# Mutating a nanobody against a Terrabacter ANTAR domain protein

Target sequence: MPERAVELATAFAAHAAATIATARKVEQLELAMVTRQEIGQAVGILMERHGLTAESAFTYLRRLSQNGNVKLRDLAEELRLTGRLPDDDRGPECPTASDRAEPGRE

Starting nanobody sequence: QVQLVESGGGLVQAGGSLRLSCAASESIFSFKNIGWFRQAPGPEREFVATIIIEDDETYYRNSVKGRFTISRDNAKNTVYLQMNNMKPEDTAVYYCAAGNKDYPFSADTQDYWGQGTQVTVSS

Computed backbone of the complex, before any changes:
């Protein structure tokens, strides 16, 4: 009886360890996919707003990342969540006032 | 005060070429970016092309990439837009713009504007 109980406990422990390892790997893959999706969304925002090519939008984001020593995914997340990049000096939702001709605005 | 003066606009047939010039009243190195926007009939100026002065990197609107080339002459404080293989949809008033903000793709971030030069492409 003790030897069979030890074998069963060992088998359960092995299955639990494998399940935990698999869950951690799935989590790592999901995080990588989310990061890539966020960068793609940021590229798409720039393409839509300004008519840029995907290459130009990505190259600009990479330039900001390198020059500002900021992770590319953090720039992409900022653009997705706020609609702005760190180099965008437009004031935060200032009252529109709609003064003077404002060319290029939607 | 900073002044930007565009020249070189005019009438051209589809498939033809024009070169626009933008002369700045001071050194172009006082700007972070200098480039071109255009406004067709309608409410907005759209980005066309720009140079980032610090790195000499250039960016283009998708619809003009491969046909338009932006360049500069530092000695003359002048930026050029060479427009080749022009199409009727390129018809617009072209504006030179310069900014001291880093974001070059929006009209809202440009600090100085020229008066504009008309470009008309006949079919």

The target was an ANTAR domain-containing protein from an unclassified Terrabacter. All structures and binding effects described here were computed, not measured. Residues are numbered sequentially along each chain, not by an antibody scheme.

The site comprised a helical surface, bearing His50, Ser56, Thr59, Tyr60 and Arg63, and two loops, one around Leu52 and an acidic one around Asp87. The nanobody approached it with CDR2, CDR3 and part of its framework. Each round mutated the template, meaning the best nanobody so far, and was compared with it.

## Round 1: Tyr59Met + Lys101Phe + Phe105Val

Given these three mutations, the nanobody was predicted to bind worse, and the template was kept. In CDR2, Tyr59 had lain against target Ser56, Thr59 and Tyr60. In CDR3, Lys101 had touched target Asp89, and Phe105 had covered target His50, Leu52 and Tyr60. The variant could not be placed reliably. Losing two rings and a charge suited to the acidic loop may each have contributed.

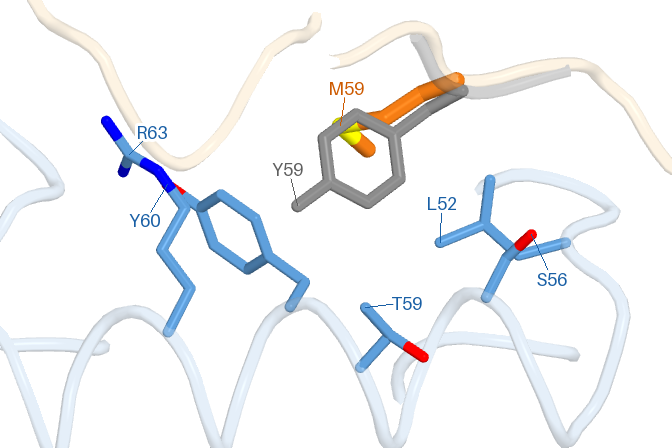
Tyr59Met overlaid on the template's pose near target Ser56, Thr59 and Tyr60, with the old side chain gray, the new one orange and target residues blue. The close-ups each come from a single predicted structure, whose polar contacts are dashed; the text counts only contacts that most of the models share.

## Round 2: Tyr59Gln + Tyr103Ser

According to the prediction, this variant bound worse than the template and was discarded. Tyr103, in CDR3, had hydrogen-bonded to target His50 and packed against it, Tyr60 and Leu85. Serine is probably too short to span those residues, while glutamine lacks the flat face of Tyr59. No dependable pose emerged, and the two effects could not be separated.

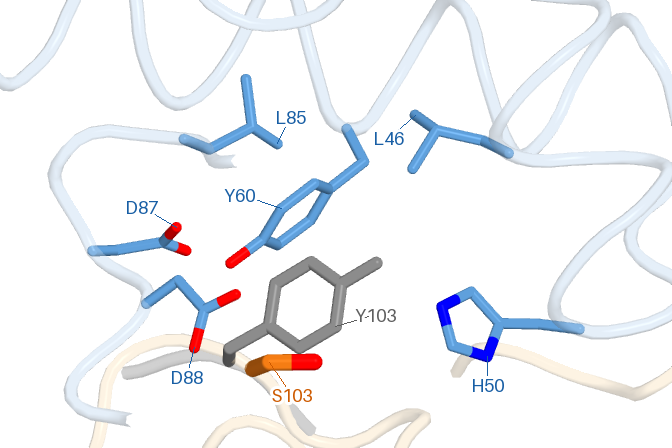
Tyr103Ser overlaid on the template's pose near target His50, Tyr60 and Leu85.

## Round 3: Asp55Leu

Asp55Leu weakened the predicted interaction and was not retained. The CDR2 aspartate had formed a salt bridge with target Arg63, and without it the binding mode was uncertain. Since leucine cannot pair with a positive charge, this single mutation suggested that the bridge helped anchor the nanobody.

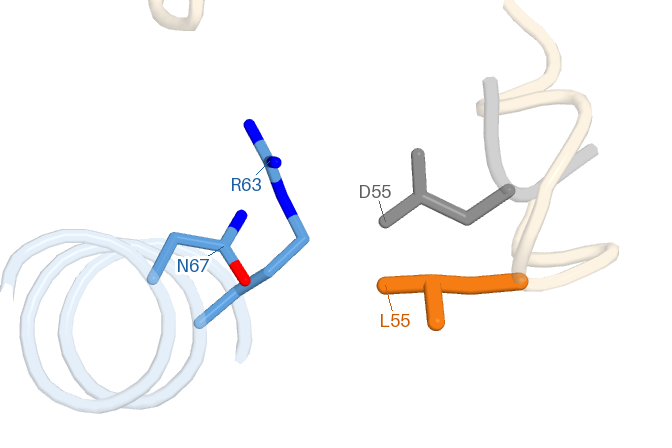
Asp55Leu with target Arg63 and Asn67.

## Round 4: Ile52Phe

Here Ile52Phe raised predicted binding greatly, and the variant became the template. The CDR2 isoleucine had only grazed target Arg63, whereas phenylalanine packed against it. An aromatic ring offers arginine a broad surface and can attract its charge, which may explain the gain. CDR3 also added contacts: a backbone hydrogen bond between Asp102 and target Asp87, and packing of Tyr103 against target Asp88.

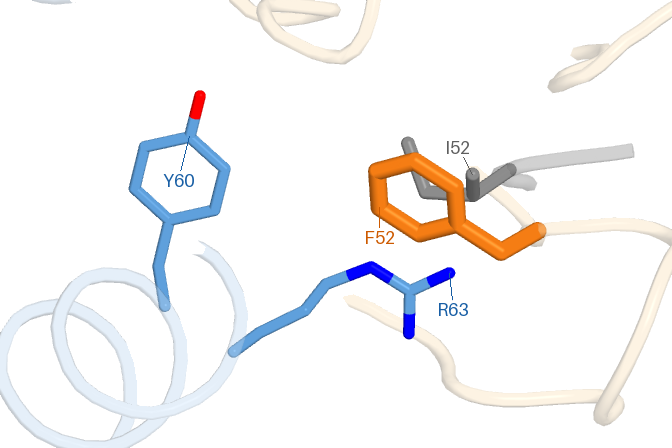
Ile52Phe with target Tyr60 and Arg63.

## Round 5: Lys101Thr

The Lys101Thr variant was expected to bind more weakly than the template and was set aside. Lys101 had rested against target Asp87 and Asp89, forming a salt bridge with the latter. Threonine made no lasting contact, and the nanobody shifted. In this template, the lysine's hold on the acidic loop apparently went unreplaced.

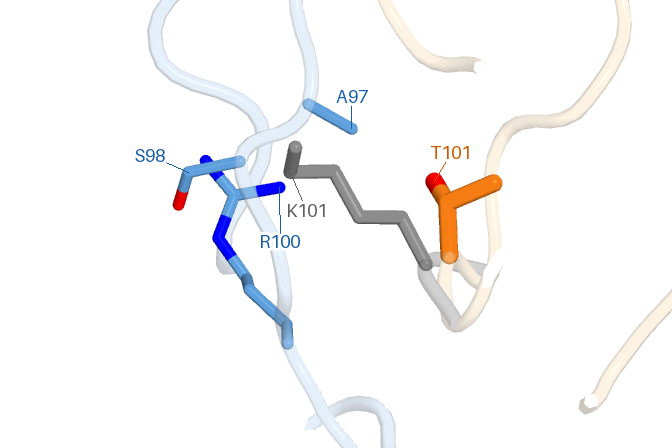
Lys101Thr, with the template overlaid on the new pose, near target Ala97, Ser98 and Arg100.

## Round 6: Tyr103Arg + Pro104Ala + Ala107Leu

For this CDR3 variant, computed affinity held about steady, so the template stayed. Arg103 gave up the tyrosine's hydrogen bond to target His50, but still touched target Leu85 and bonded to the backbone of target Pro86 and Asp87. Ala104 scarcely reached target Tyr60, where proline had packed, and position 107 made no stable contact in either form.

In the shifted pose, binder Lys101 lost target Asp89, while binder Asp102 traded its bond to target Tyr60 for a salt bridge with Arg63 and a hydrogen bond to Asn67. Gains and losses seemed to cancel.

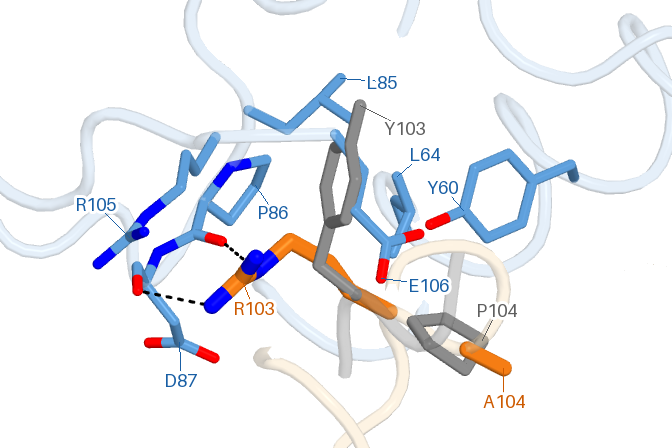
Tyr103Arg and Pro104Ala with target Tyr60, Leu85, Pro86 and Asp87.

## Round 7: Glu57Asn

Given Glu57Asn, the nanobody was predicted to bind much as before, and the template was unchanged. The CDR2 glutamate's salt bridge with target Arg63 gave way to simple packing by asparagine. Binder Asp102 gained a bridge to the same arginine, perhaps compensating for the loss.

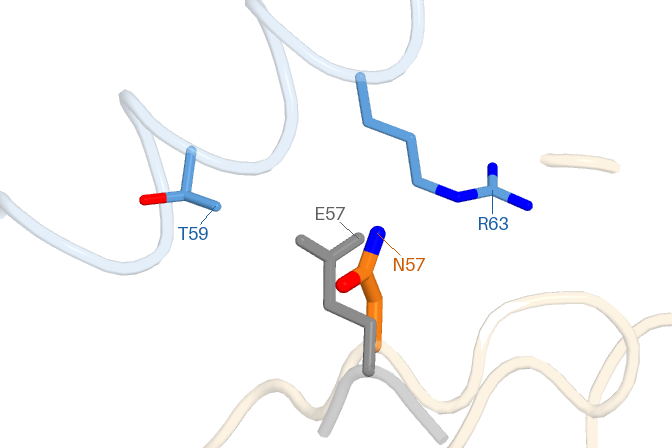
Glu57Asn with target Thr59 and Arg63.

## Round 8: Asn100Leu + Asp108Ser + Thr109Ser

According to the prediction, this CDR3 variant bound better, and all three mutations were carried forward. Position 100 had no stable target contact before or after. Ser108 surrendered the aspartate's salt bridge with target Arg100 and lightly touched target Asp89 and Arg90. Ser109 hydrogen-bonded to the backbone of target Asp87 and Asp89, which threonine had only brushed. Small, neutral side chains may have fitted the acidic loop better, although no mutation was tested alone.

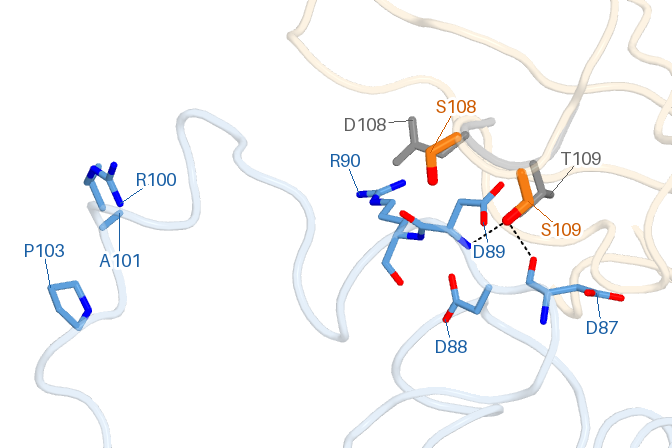
Asp108Ser and Thr109Ser with target Asp87, Asp88, Asp89, Arg90 and Arg100.

## Round 9: Asp102Leu + Phe105Ser

This pair greatly weakened the modelled interaction and was rejected. Asp102 had made backbone hydrogen bonds with target Tyr60 and Asp87, despite lying near the latter's like charge. Leucine removed that charge, but serine simultaneously removed the ring covering target His50, Leu52 and Tyr60. No credible pose remained, and either mutation could have been responsible.

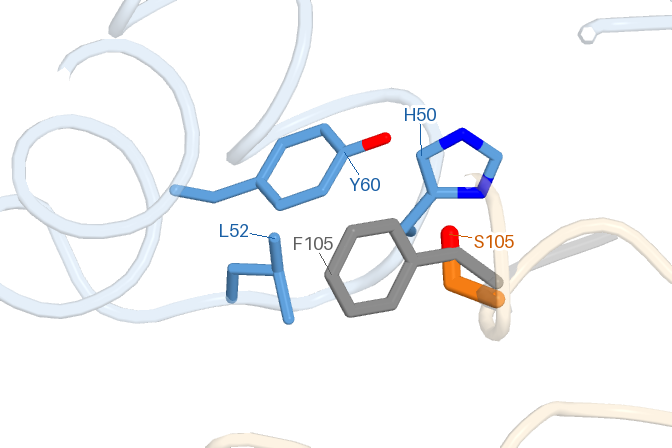
Phe105Ser overlaid on the template's pose near target His50, Leu52 and Tyr60.

## Round 10: Phe105Leu

Here Phe105Leu lowered predicted binding sharply, so phenylalanine stayed. Leucine still packed against target His50 and Tyr60 and made a backbone hydrogen bond with His50, but no longer reached target Leu52. The pose moved, and binder Asp102 lost its bond to target Tyr60. Hydrophobicity alone seemed insufficient, as the patch apparently needed the ring's size and shape.

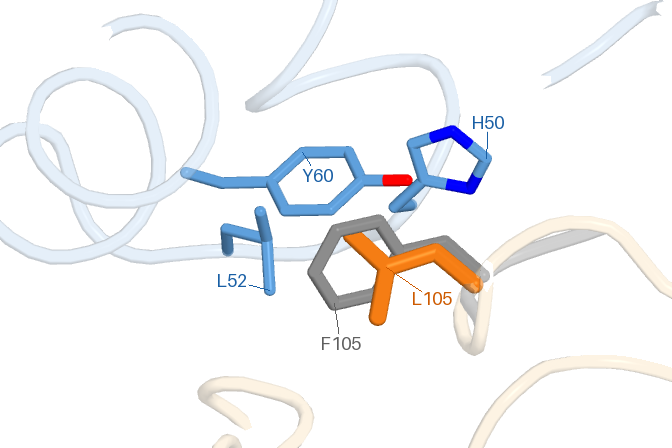
Phe105Leu, with the template overlaid on the new pose, near target His50, Leu52 and Tyr60.

## Round 11: Glu54Asp + Lys101Gly

This variant was expected to bind more strongly, and it became the template. In CDR2, Glu54 had lacked a stable contact, but the shorter aspartate formed a salt bridge with target Arg63. Gly101 lost the lysine's bridge to target Asp89 and only skimmed target Asp87 and Arg90.

As the pose shifted, binder Ser108 hydrogen-bonded to the backbone of target Asp88 and Arg90, and binder Ser109 packed against target Asp88. Glycine may have let CDR3 settle in a way that threonine had not in the earlier template, or the new bridge may have outweighed the lost one.

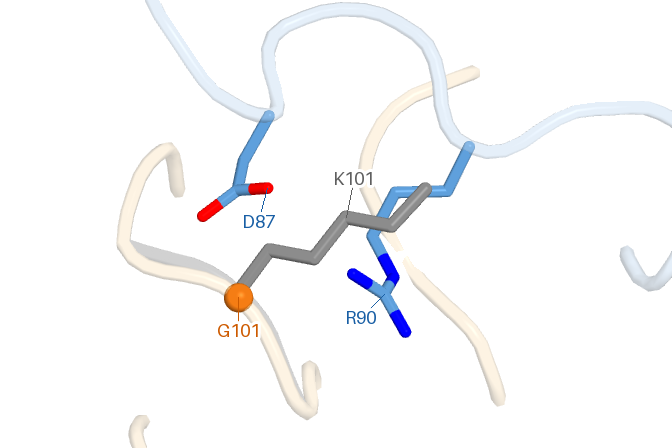
Lys101Gly, with the previous template overlaid on the new pose, near target Asp87 and Arg90.

## Round 12: Phe52Asp + Gly101Asn

For this variant, computed affinity declined steeply, and the template was retained. Aspartate replaced the ring lying against target Arg63, and asparagine added bulk beside the acidic loop. The complex could not be modelled with confidence. Losing the ring was a plausible cause, given round 4, as was crowding another acid into CDR2, but Asn101 may have shared responsibility.

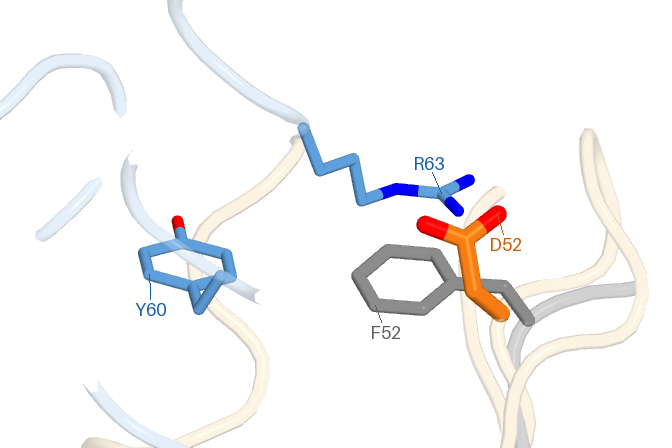
Phe52Asp overlaid on the template's pose near target Tyr60 and Arg63.

## Round 13: Asp102Tyr + Ser108Asp

Given these mutations, the nanobody was predicted to bind far worse, and neither was kept. Tyr102 preserved the backbone hydrogen bond with target Tyr60 but not that with Asp87. Asp108 lost all of the serine's contacts with target Asp88, Asp89 and Arg90. The pose shifted, also breaking the salt bridge between binder Asp111 and target Arg90. Repulsion between Asp108 and the acidic loop would fit, though the bulky tyrosine could also have displaced CDR3.

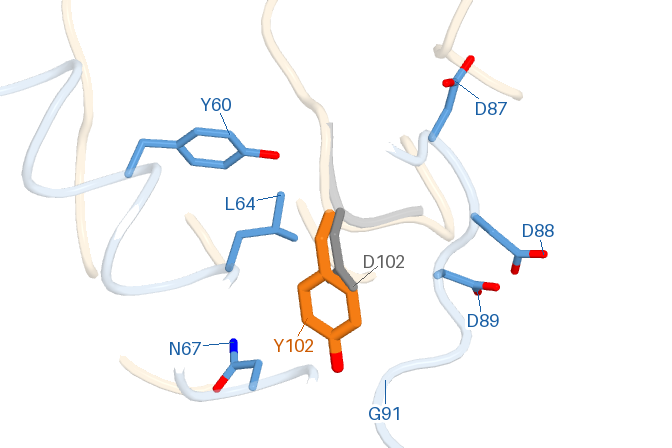
Asp102Tyr with target Tyr60, Leu64, Asn67 and Asp87.

## Round 14: Tyr59Leu + Tyr103His + Asp111Gln

According to the prediction, this variant bound far worse, leaving the template in place. Leu59 touched target Ser56 and Thr59 but not Tyr60. His103 hydrogen-bonded to target Tyr60 and the backbone of Pro86 and Asp87, but lost target His50 and Leu85. In CDR3, neutral Gln111 no longer paired with target Arg90. The nanobody moved, and its framework Arg61 released target His50 and Gly51. The new polar contacts apparently could not offset such widespread losses.

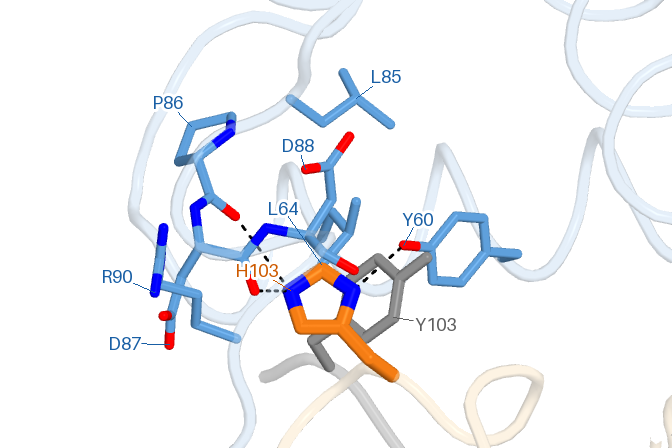
Tyr103His with target Tyr60, Leu85, Pro86 and Asp87.

## Round 15: Tyr59Trp + Gly101Arg + Phe105Leu

This combination severely weakened the predicted interaction and was dropped. It enlarged the ring against the target helix, put a long, charged side chain beside the acidic loop and removed the ring from the target's His50 patch. No trustworthy pose was found. Because Phe105Leu had already been costly alone, the result said little about tryptophan or arginine.

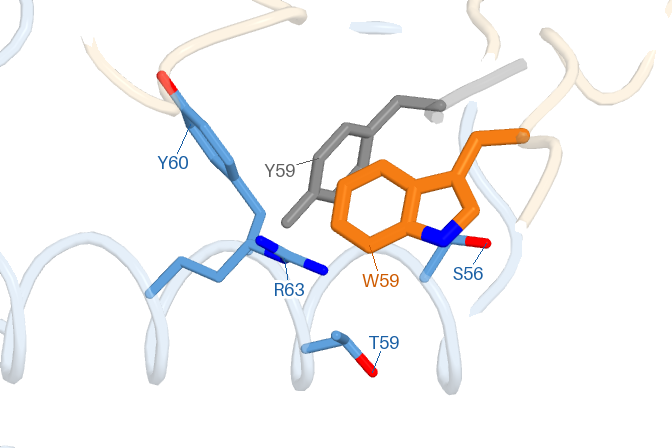
Tyr59Trp with target Ser56, Thr59, Tyr60 and Arg63.

## Round 16: Tyr59Glu

Here Tyr59Glu lowered predicted binding drastically, and tyrosine was retained. Its ring had packed against target Ser56, Thr59 and Tyr60, whereas the glutamate variant had no well-defined pose. This uncharged surface probably offered a carboxylate little in return for the lost packing.

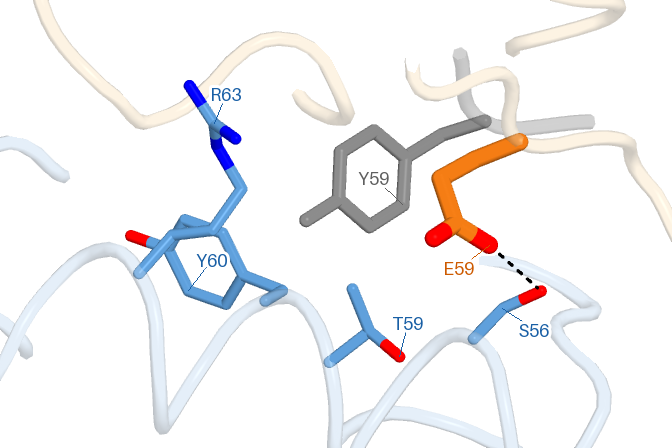
Tyr59Glu with target Ser56, Thr59, Tyr60 and Arg63.

## The final design

The best design was the template from round 11, carrying Ile52Phe + Glu54Asp + Asn100Leu + Lys101Gly + Asp108Ser + Thr109Ser. It was predicted to bind far better than the starting nanobody, with a confidently modelled interface.

Final nanobody sequence: QVQLVESGGGLVQAGGSLRLSCAASESIFSFKNIGWFRQAPGPEREFVATIFIDDDETYYRNSVKGRFTISRDNAKNTVYLQMNNMKPEDTAVYYCAAGLGDYPFSASSQDYWGQGTQVTVSS

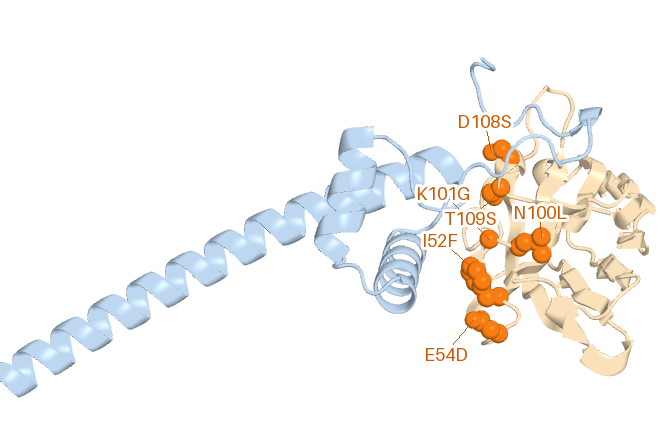
The final complex, with the target pale blue, the nanobody pale orange and side chains that differ from the start as orange spheres.

## What the predictions favored

Around target Tyr60, the predictions favored aromatic packing by binder Tyr59 and Phe105, with Phe105 also covering target His50 and Leu52. Every variant that replaced either fared worse, though only Tyr59Glu and Phe105Leu were tested alone. Binder Tyr103 linked target His50 to the acidic loop, and only the variant with arginine there broke even. Framework Phe47, Arg61 and Asn62 held the target's His50 to Leu52 segment but were never varied.

Target Arg63 was best served by a ring and neighboring acids: binder Phe52 with Asp54, Asp55 and Glu57. Of these acids, Asp55 appeared important and Glu57 replaceable.

Along the acidic loop, the favored arrangement combined small, neutral Gly101, Ser108 and Ser109 with backbone hydrogen bonding at Asp102 and a salt bridge from Asp111 to target Arg90, although that evidence came from combined mutations. The predictions argued against shrinking the rings at binder positions 52, 59 and 105 or uncharging Asp55 and, less firmly, against bulky side chains at 102 or a return to an acid at 108.